The starting design was an 83-residue helical minibinder that lay with its second helix against the target, a DUF2958 domain-containing protein. Binding was never measured; all structures and outcomes here were computed predictions.

Target sequence: MGTIPLLYQTEGIPLKDKKIHMHFFIGGSDWYVAEYDQEDIFFGFAILNNDYQMAEWGYVSFSELKSIKFHGLEIDCEPNWKVKRAVEIQKICKAQGWRYVKA

Starting binder sequence: QKFDFSKLSKKGKKVAEDMEDLIEYFEKKAAETDDEFIQFFAQLLVIAVRTLLRLLVKNGDDEAEKLLKEAKKDVEKFNKYLQ

Modelled complex:
Amino acid sequence: MGTIPLLYQTEGIPLKDKKIHMHFFIGGSDWYVAEYDQEDIFFGFAILNNDYQMAEWGYVSFSELKSIKFHGLEIDCEPNWKVKRAVEIQKICKAQGWRYVKA
Amino acid sequence: QKFDFSKLSKKGKKVAEDMEDLIEYFEKKAAETDDEFIQFFAQLLVIAVRTLLRLLVKNGDDEAEKLLKEAKKDVEKFNKYLQ
Repeated sequence: MGTIPLLYQTEGIPLKDKKIHMHFFIGGSDWYVAEYDQEDIFFGFAILNNDYQMAEWGYVSFSELKSIKFHGLEIDCEPNWKVKRAVEIQKICKAQGWRYVKA
Repeated sequence: QKFDFSKLSKKGKKVAEDMEDLIEYFEKKAAETDDEFIQFFAQLLVIAVRTLLRLLVKNGDDEAEKLLKEAKKDVEKFNKYLQ
């Protein structure tokens, strides 16, 4: 429940093997959370508007995400997310050029 | 807006400033329009450039040119959509 790693705690873990604890989305945009500072900043993988070529790992402000509005929609959190490695997530594999590993 | 550039070289600080200018550009374009998709796209790109700025601060000067190039690609996509 409060077990998401703090920022930088997974630096020694290869990207493929980083555990993803949450998935936020709006339309064709996705954010997969690997680390969180327990306040506002998370480290994770972002896909913006279906742009898999420019998708990248980075440090993202949650409050900035919450401010997004589109046709009355706001960012949503995928319910019942099961923690899995980045390489077990199809969209991340597509963006990174990795072979998907079935969870 | 609340970035600490103190560890960057003069060149790295210039890159960070250029990236902040791009954020202001997107914010201005979002404010100039009633088109909901242009507003949405600009919001996403502000977040994208701020994400790149956080990487620049974290990783330092070695990545400055790469990150600026990525931010400029975001501008190109946005401007092409406006055309």

At one end of helix 2, binder E36, F37 and F40 met the target loop bearing I68, F70 and H71. In the middle, binder L44 rested on target W31, and binder I47 and R50 lay against target E64. Farther along, binder T51, R54, L55 and K58 covered the region around target Y59. From helix 3, binder K73 and K77 reached target M54. This design served as the first running best.

The first candidate carried R50M, replacing a helix 2 arginine that formed a salt bridge with target E64. When it was introduced, binding was predicted to weaken. The methionine only grazed E64, and the binder shifted, losing the hydrogen bond from its R54 to the backbone of target Y59. This candidate alone could not separate the loss of arginine from the arrival of methionine.

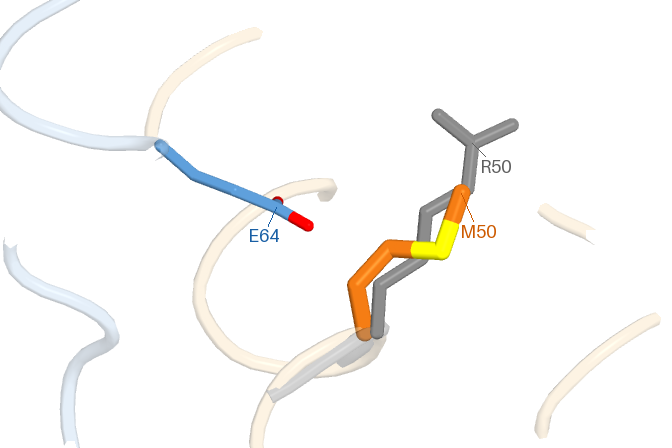
R50M beside target E64, with the old binder laid onto the new pose, the old side chain in gray, the new one in orange and the target in blue. Here and below, any dashes link polar atoms that lie close in one sampled model; the text goes by what most predictions agree on, which may be fewer bonds.

T51Y+R54V changed neighboring turns of helix 2. Binder T51 had rested on target G58, while binder R54 touched target I41 and Y59, hydrogen-bonded to the Y59 backbone and paired with target E64. Under these substitutions, predicted affinity moved sharply downward. The binder could no longer be placed with confidence. Crowding by the tyrosine and loss of the arginine's polar contacts were both plausible causes.

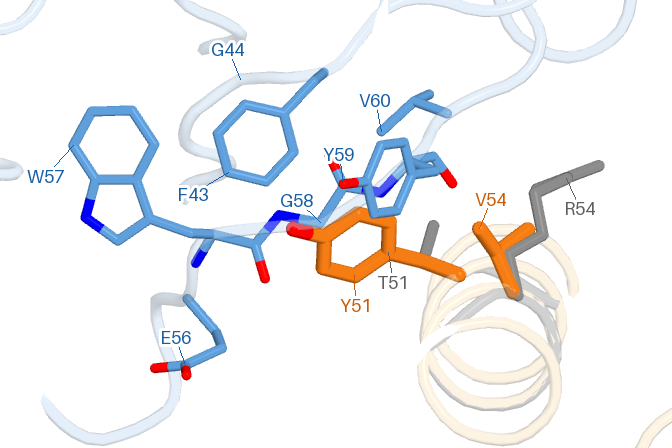
T51Y+R54V laid onto the earlier pose, near target F43, G44 and E56 through V60.

R54M+K73Y replaced the same arginine along with a helix 3 lysine that lay against target M54. Compared with the running best, the pair produced much looser predicted binding. The new methionine still touched target I41 and Y59, and the tyrosine kept the lysine's partner, but the arginine's hydrogen bond and salt bridge were gone. Nonpolar contact may have been too little at binder position 54, although K73Y could have shared the cost.

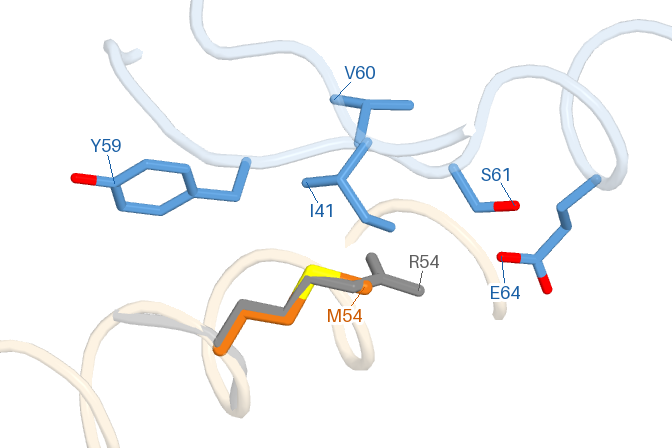
R54M among target I41, Y59, V60, S61 and E64.

I47L altered a residue in the middle of helix 2 that sat against target E64, L65 and I68. As far as modelled binding went, it was about neutral, and it was not kept. Leucine held those contacts and also reached target W31 and V60. This largely hydrophobic patch appeared to accept either isomer, with no evident reward for the wider reach.

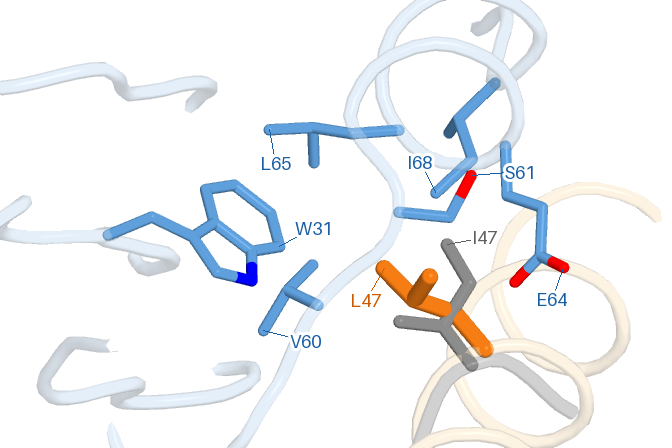
I47L with target W31, V60, S61, E64, L65 and I68.

R50G removed the binder side chain that paired with target E64. With it introduced, binding was predicted to stay about the same, and the starting design remained the running best. Glycine made no lasting contact, and the binder shifted, bringing its T51 against target I41 and Y59. The salt bridge therefore seemed dispensable. The contacts did not explain why methionine had fared worse.

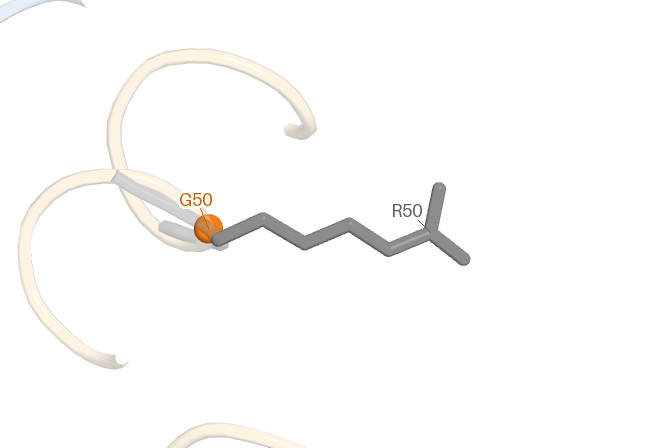
R50G with the old binder laid onto the new pose and no target residue near enough to draw.

L44F+R54Q enlarged the binder leucine resting on target W31 and put a neutral amide in place of the arginine spanning target I41, Y59 and E64. Under this pair, computed affinity fell steeply. No reliable binding arrangement emerged. The ring may have been too large beside W31, or glutamine too short and uncharged to stand in for arginine.

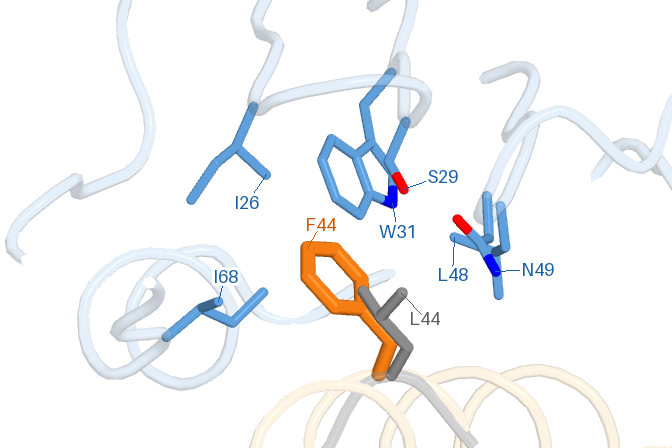
L44F laid onto the earlier pose, near target I26, S29, W31, L48, N49 and I68.

F40L+F41L exchanged two aromatic residues early in helix 2. Binder F40 had contacted target I26, I68 and F70, whereas binder F41 only brushed target N49. Compared with the running best, the pair produced tighter predicted binding and was carried forward. Binder L40 kept target F70, and binder L41 settled on target L48. The pose shifted, and the backbone of binder F37 gained a hydrogen bond to target N49, while binder R54 lost its bond to the target Y59 backbone. The smaller side chains probably let the helix seat differently, though neither substitution was tested alone.

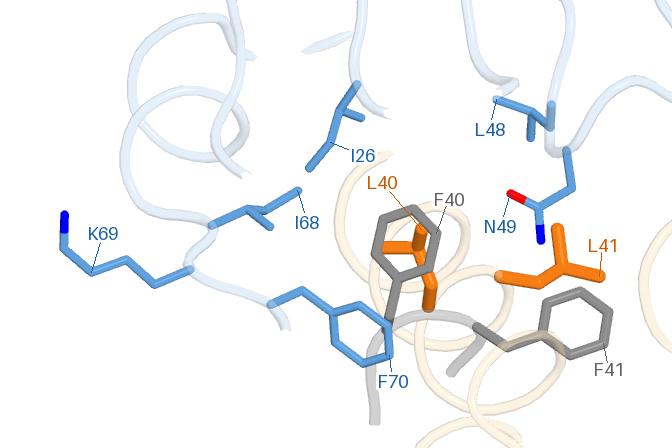
F40L+F41L with target I26, L48, N49, I68, K69 and F70.

On this new running best, K80V replaced a helix 3 lysine that lay against target D51 and formed a salt bridge with it. For predicted binding, the substitution was detrimental. Valine found no stable partner, and the hydrogen bond between binder F37 and target N49 also disappeared. The acidic loop residue likely favored a side chain with both reach and positive charge.

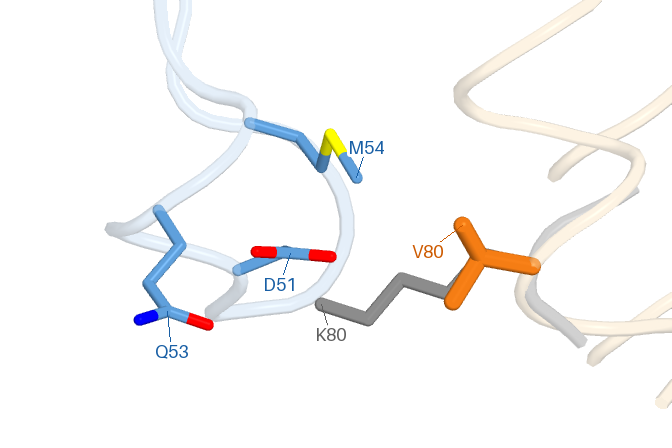
K80V near target D51, Q53 and M54.

T51F changed a binder threonine that now nestled against target I41, Y59 and V60 and hydrogen-bonded to the backbone of target S61. When it was introduced, binding was predicted to weaken greatly. The binder's placement became uncertain. Phenylalanine lacks the hydroxyl and is much larger, so it probably could not fit where the helix ran close to the target's strands.

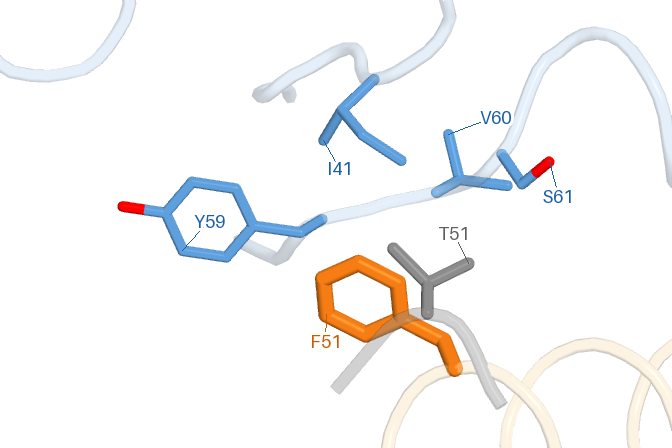
T51F with target I41, Y59, V60 and S61.

L45V+R54I put two beta-branched residues into helix 2. Binder L45 had touched target L48, and binder R54 in the current pose paired with target D40, leaned on I41 and hydrogen-bonded to S61. Under these substitutions, expected affinity moved far downward. Valine fell out of steady contact, and isoleucine retained only target I41. The lost polar bonds, the shorter reach at binder position 45 and the lower helix propensity could each have contributed.

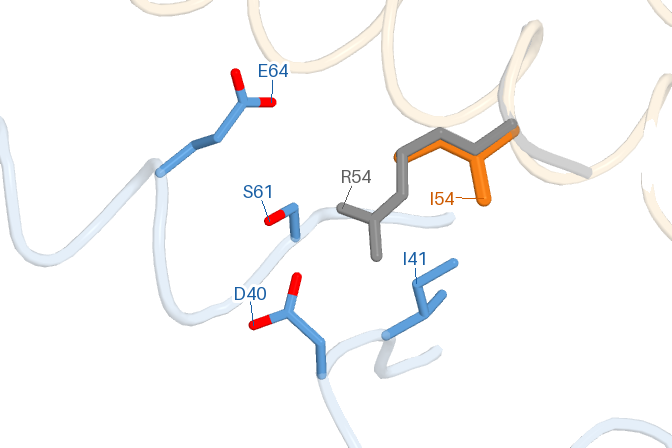
R54I with target D40, I41, S61 and E64.

L55F enlarged a leucine late in helix 2 that rested on target I41 and Y59. Against the running best, it produced far looser modelled binding. The ring kept both partners and added target L7, but binder R54 slipped off target I41 and binder N59 lost its hydrogen bond to target Y8. Making room for the ring apparently disturbed its neighbors.

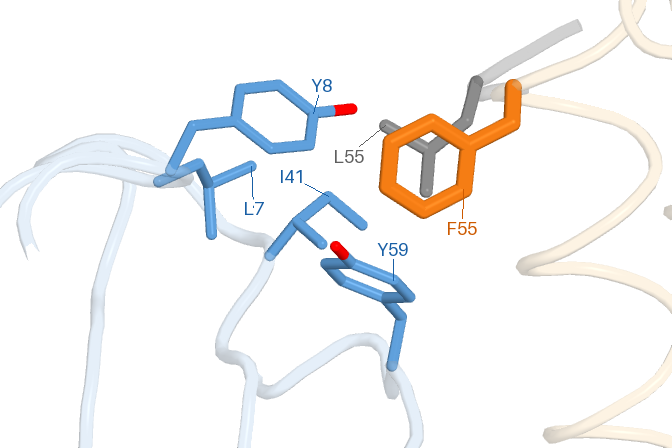
L55F with target L7, Y8, I41 and Y59.

E70D+E76D shortened two helix 3 glutamates that only skimmed target W57 and M54, respectively. As far as predicted binding went, the pair was roughly neutral, and it was not retained. Binder D70 had no persistent contact, and binder D76 stayed at the fringe of target M54. Both kept their charge, and there was probably little interaction to lose.

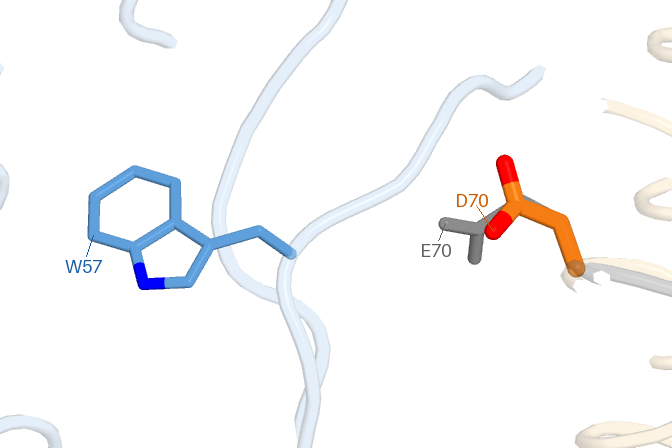
E70D near target W57.

T51Y+K77L replaced the binder threonine tucked against target I41, Y59, V60 and S61, together with a helix 3 lysine touching target M54. Once both were introduced, binding was expected to weaken severely. There was no trustworthy pose from which to read contacts. Given T51F, an aromatic ring at binder position 51 was a likely cause, leaving the effect of K77L unknown.

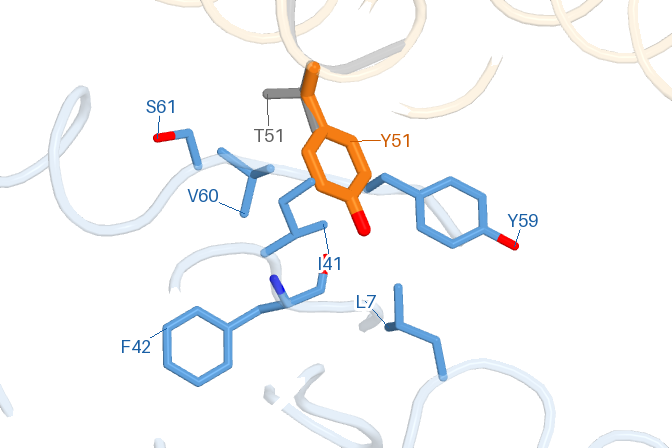
T51Y laid onto the earlier pose, near target L7, I41, F42, Y59, V60 and S61.

E76I+K80Y removed two charges from helix 3, the glutamate at the edge of target M54 and the lysine paired with target D51. Under this combination, predicted affinity dropped a long way. Neither new residue held on to the target, and the binder shifted, its E36 and Q39 leaving target F70. Loss of the salt bridge fitted the K80V result, but the larger penalty could not be assigned to either substitution.

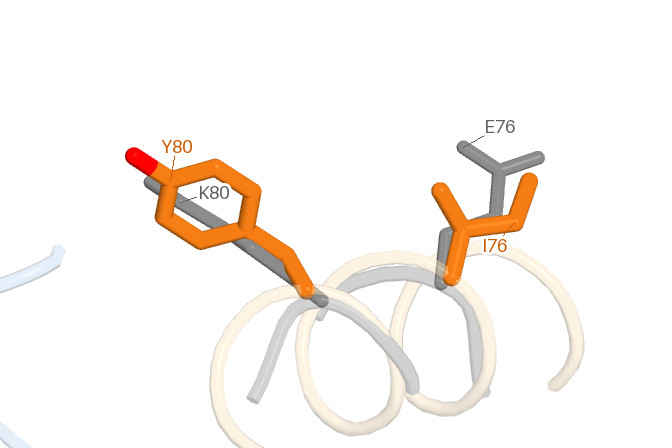
E76I+K80Y with the old binder laid onto the new pose and no target residue near enough to draw.

A48S added a hydroxyl to a helix 2 alanine in faint contact with target Y59. Compared with the running best, it produced essentially equivalent computed binding and was left behind. Serine made the same glancing contact, suggesting that a small side chain fitted here and the hydroxyl found nothing useful to do.

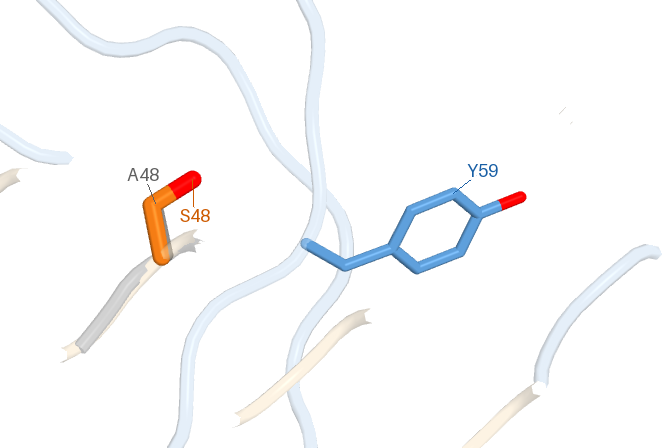
A48S beside target Y59.

L55V+Y81R changed the binder leucine on target I41 and Y59 and a helix 3 tyrosine that touched and hydrogen-bonded to target D51. In terms of predicted binding, the pair was detrimental. Valine kept both partners, while arginine formed a salt bridge with D51 and a hydrogen bond to the target N49 backbone. Binder F37 lost its close fit against N49, but the contacts gave no clear explanation for the decline.

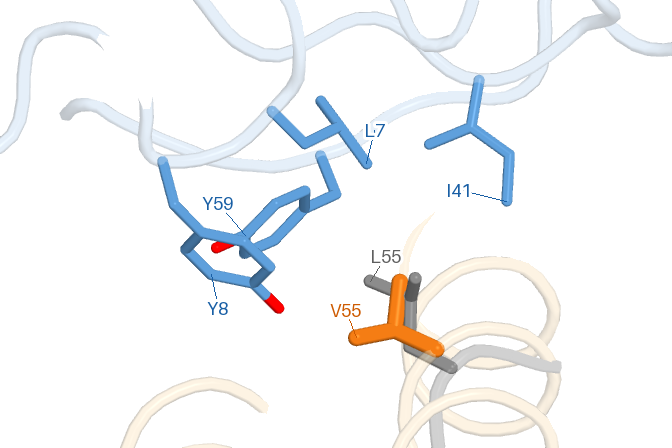
L55V with target L7, Y8, I41 and Y59.

L55Y placed a phenol ring where the binder leucine met target I41 and Y59. When it was introduced, modelled binding weakened greatly. Tyrosine left those partners to touch and hydrogen-bond to target Y8, and binder T51 lost target I41. Together with L55F, this suggested that aromatic bulk fitted the site poorly, even with a new hydrogen bond.

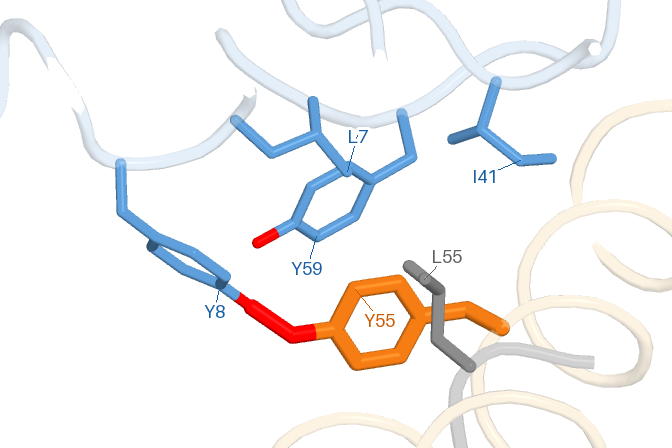
L55Y with target L7, Y8, I41 and Y59.

L41K+A48L put a charge at the binder position resting on target L48 and enlarged the alanine near target Y59. Under these substitutions, computed affinity moved strongly downward. Lysine still touched L48 and paired with target D51, and the new leucine reached target V60, but binder K80 lost its own salt bridge to D51. The lysines may have competed for one carboxylate, or the leucine may have crowded the interface.

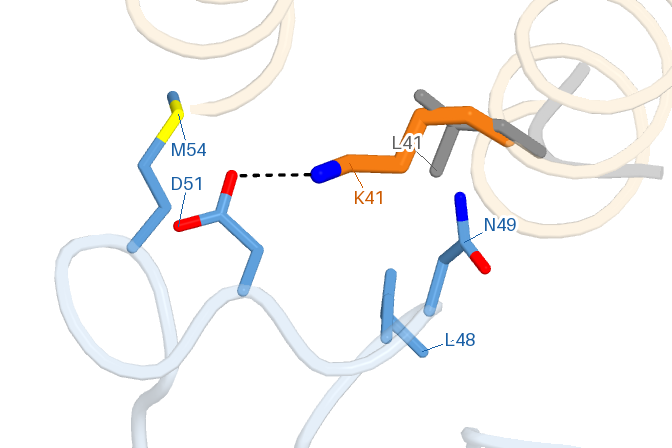
L41K with target L48, N49, D51 and M54.

E70M replaced the helix 3 glutamate that lightly brushed target W57. Compared with the running best, it produced tighter predicted binding and was kept. Methionine lay against target Y59, which binder T51 and L55 also touched. Its flexible nonpolar chain probably extended that hydrophobic cluster, as the short, charged aspartate tried earlier could not. Removing a negative charge near an acidic target surface may also have helped.

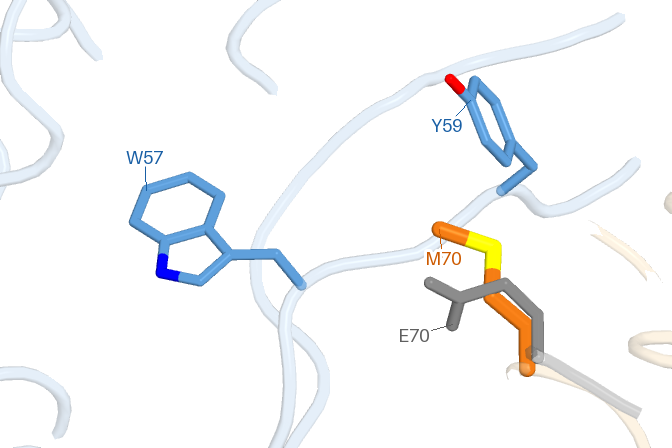
E70M with target W57 and Y59.

The best design overall was the starting binder with F40L+F41L+E70M. It had a confidently modelled interface and was predicted to bind far better than the start.

Final binder sequence: QKFDFSKLSKKGKKVAEDMEDLIEYFEKKAAETDDEFIQLLAQLLVIAVRTLLRLLVKNGDDEAEKLLKMAKKDVEKFNKYLQ

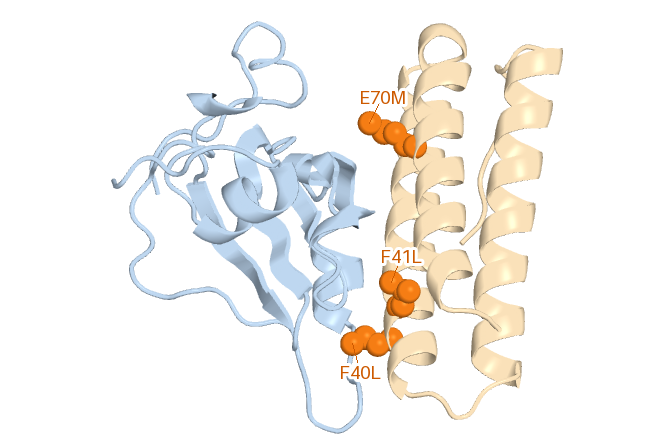
The final complex, with the target in pale blue, the binder in pale orange and the side chains of F40L, F41L and E70M as orange spheres.

For this target, the predictions favored a helix 2 face built from medium-sized aliphatic side chains. Binder L40 met target F70, binder L41 and L45 met target L48, and binder L44 met target W31. Either isoleucine or leucine served at binder position 47, against target L65 and I68. Around target I41 and Y59, the favored binder residues were a small, hydrogen-bonding threonine at 51 and a leucine at 55, joined by a methionine at 70 from helix 3.

The predictions also favored long, positive side chains facing certain target acids: binder K80 at target D51, and probably binder R54 at target D40. Every candidate lacking R54 fared far worse, although each carried a second substitution. The salt bridge from binder R50 to target E64 seemed less necessary, at least in the starting design, where glycine was tolerated but methionine was not.

The clearest things to avoid were aromatic rings at binder positions 51 and 55, followed by uncharged replacements at 54 and 80 and the combination of lysine at 41 with leucine at 48. New contacts often came at the expense of existing ones, and the predictions favored side chains that met the target's hydrophobic patches without crowding them.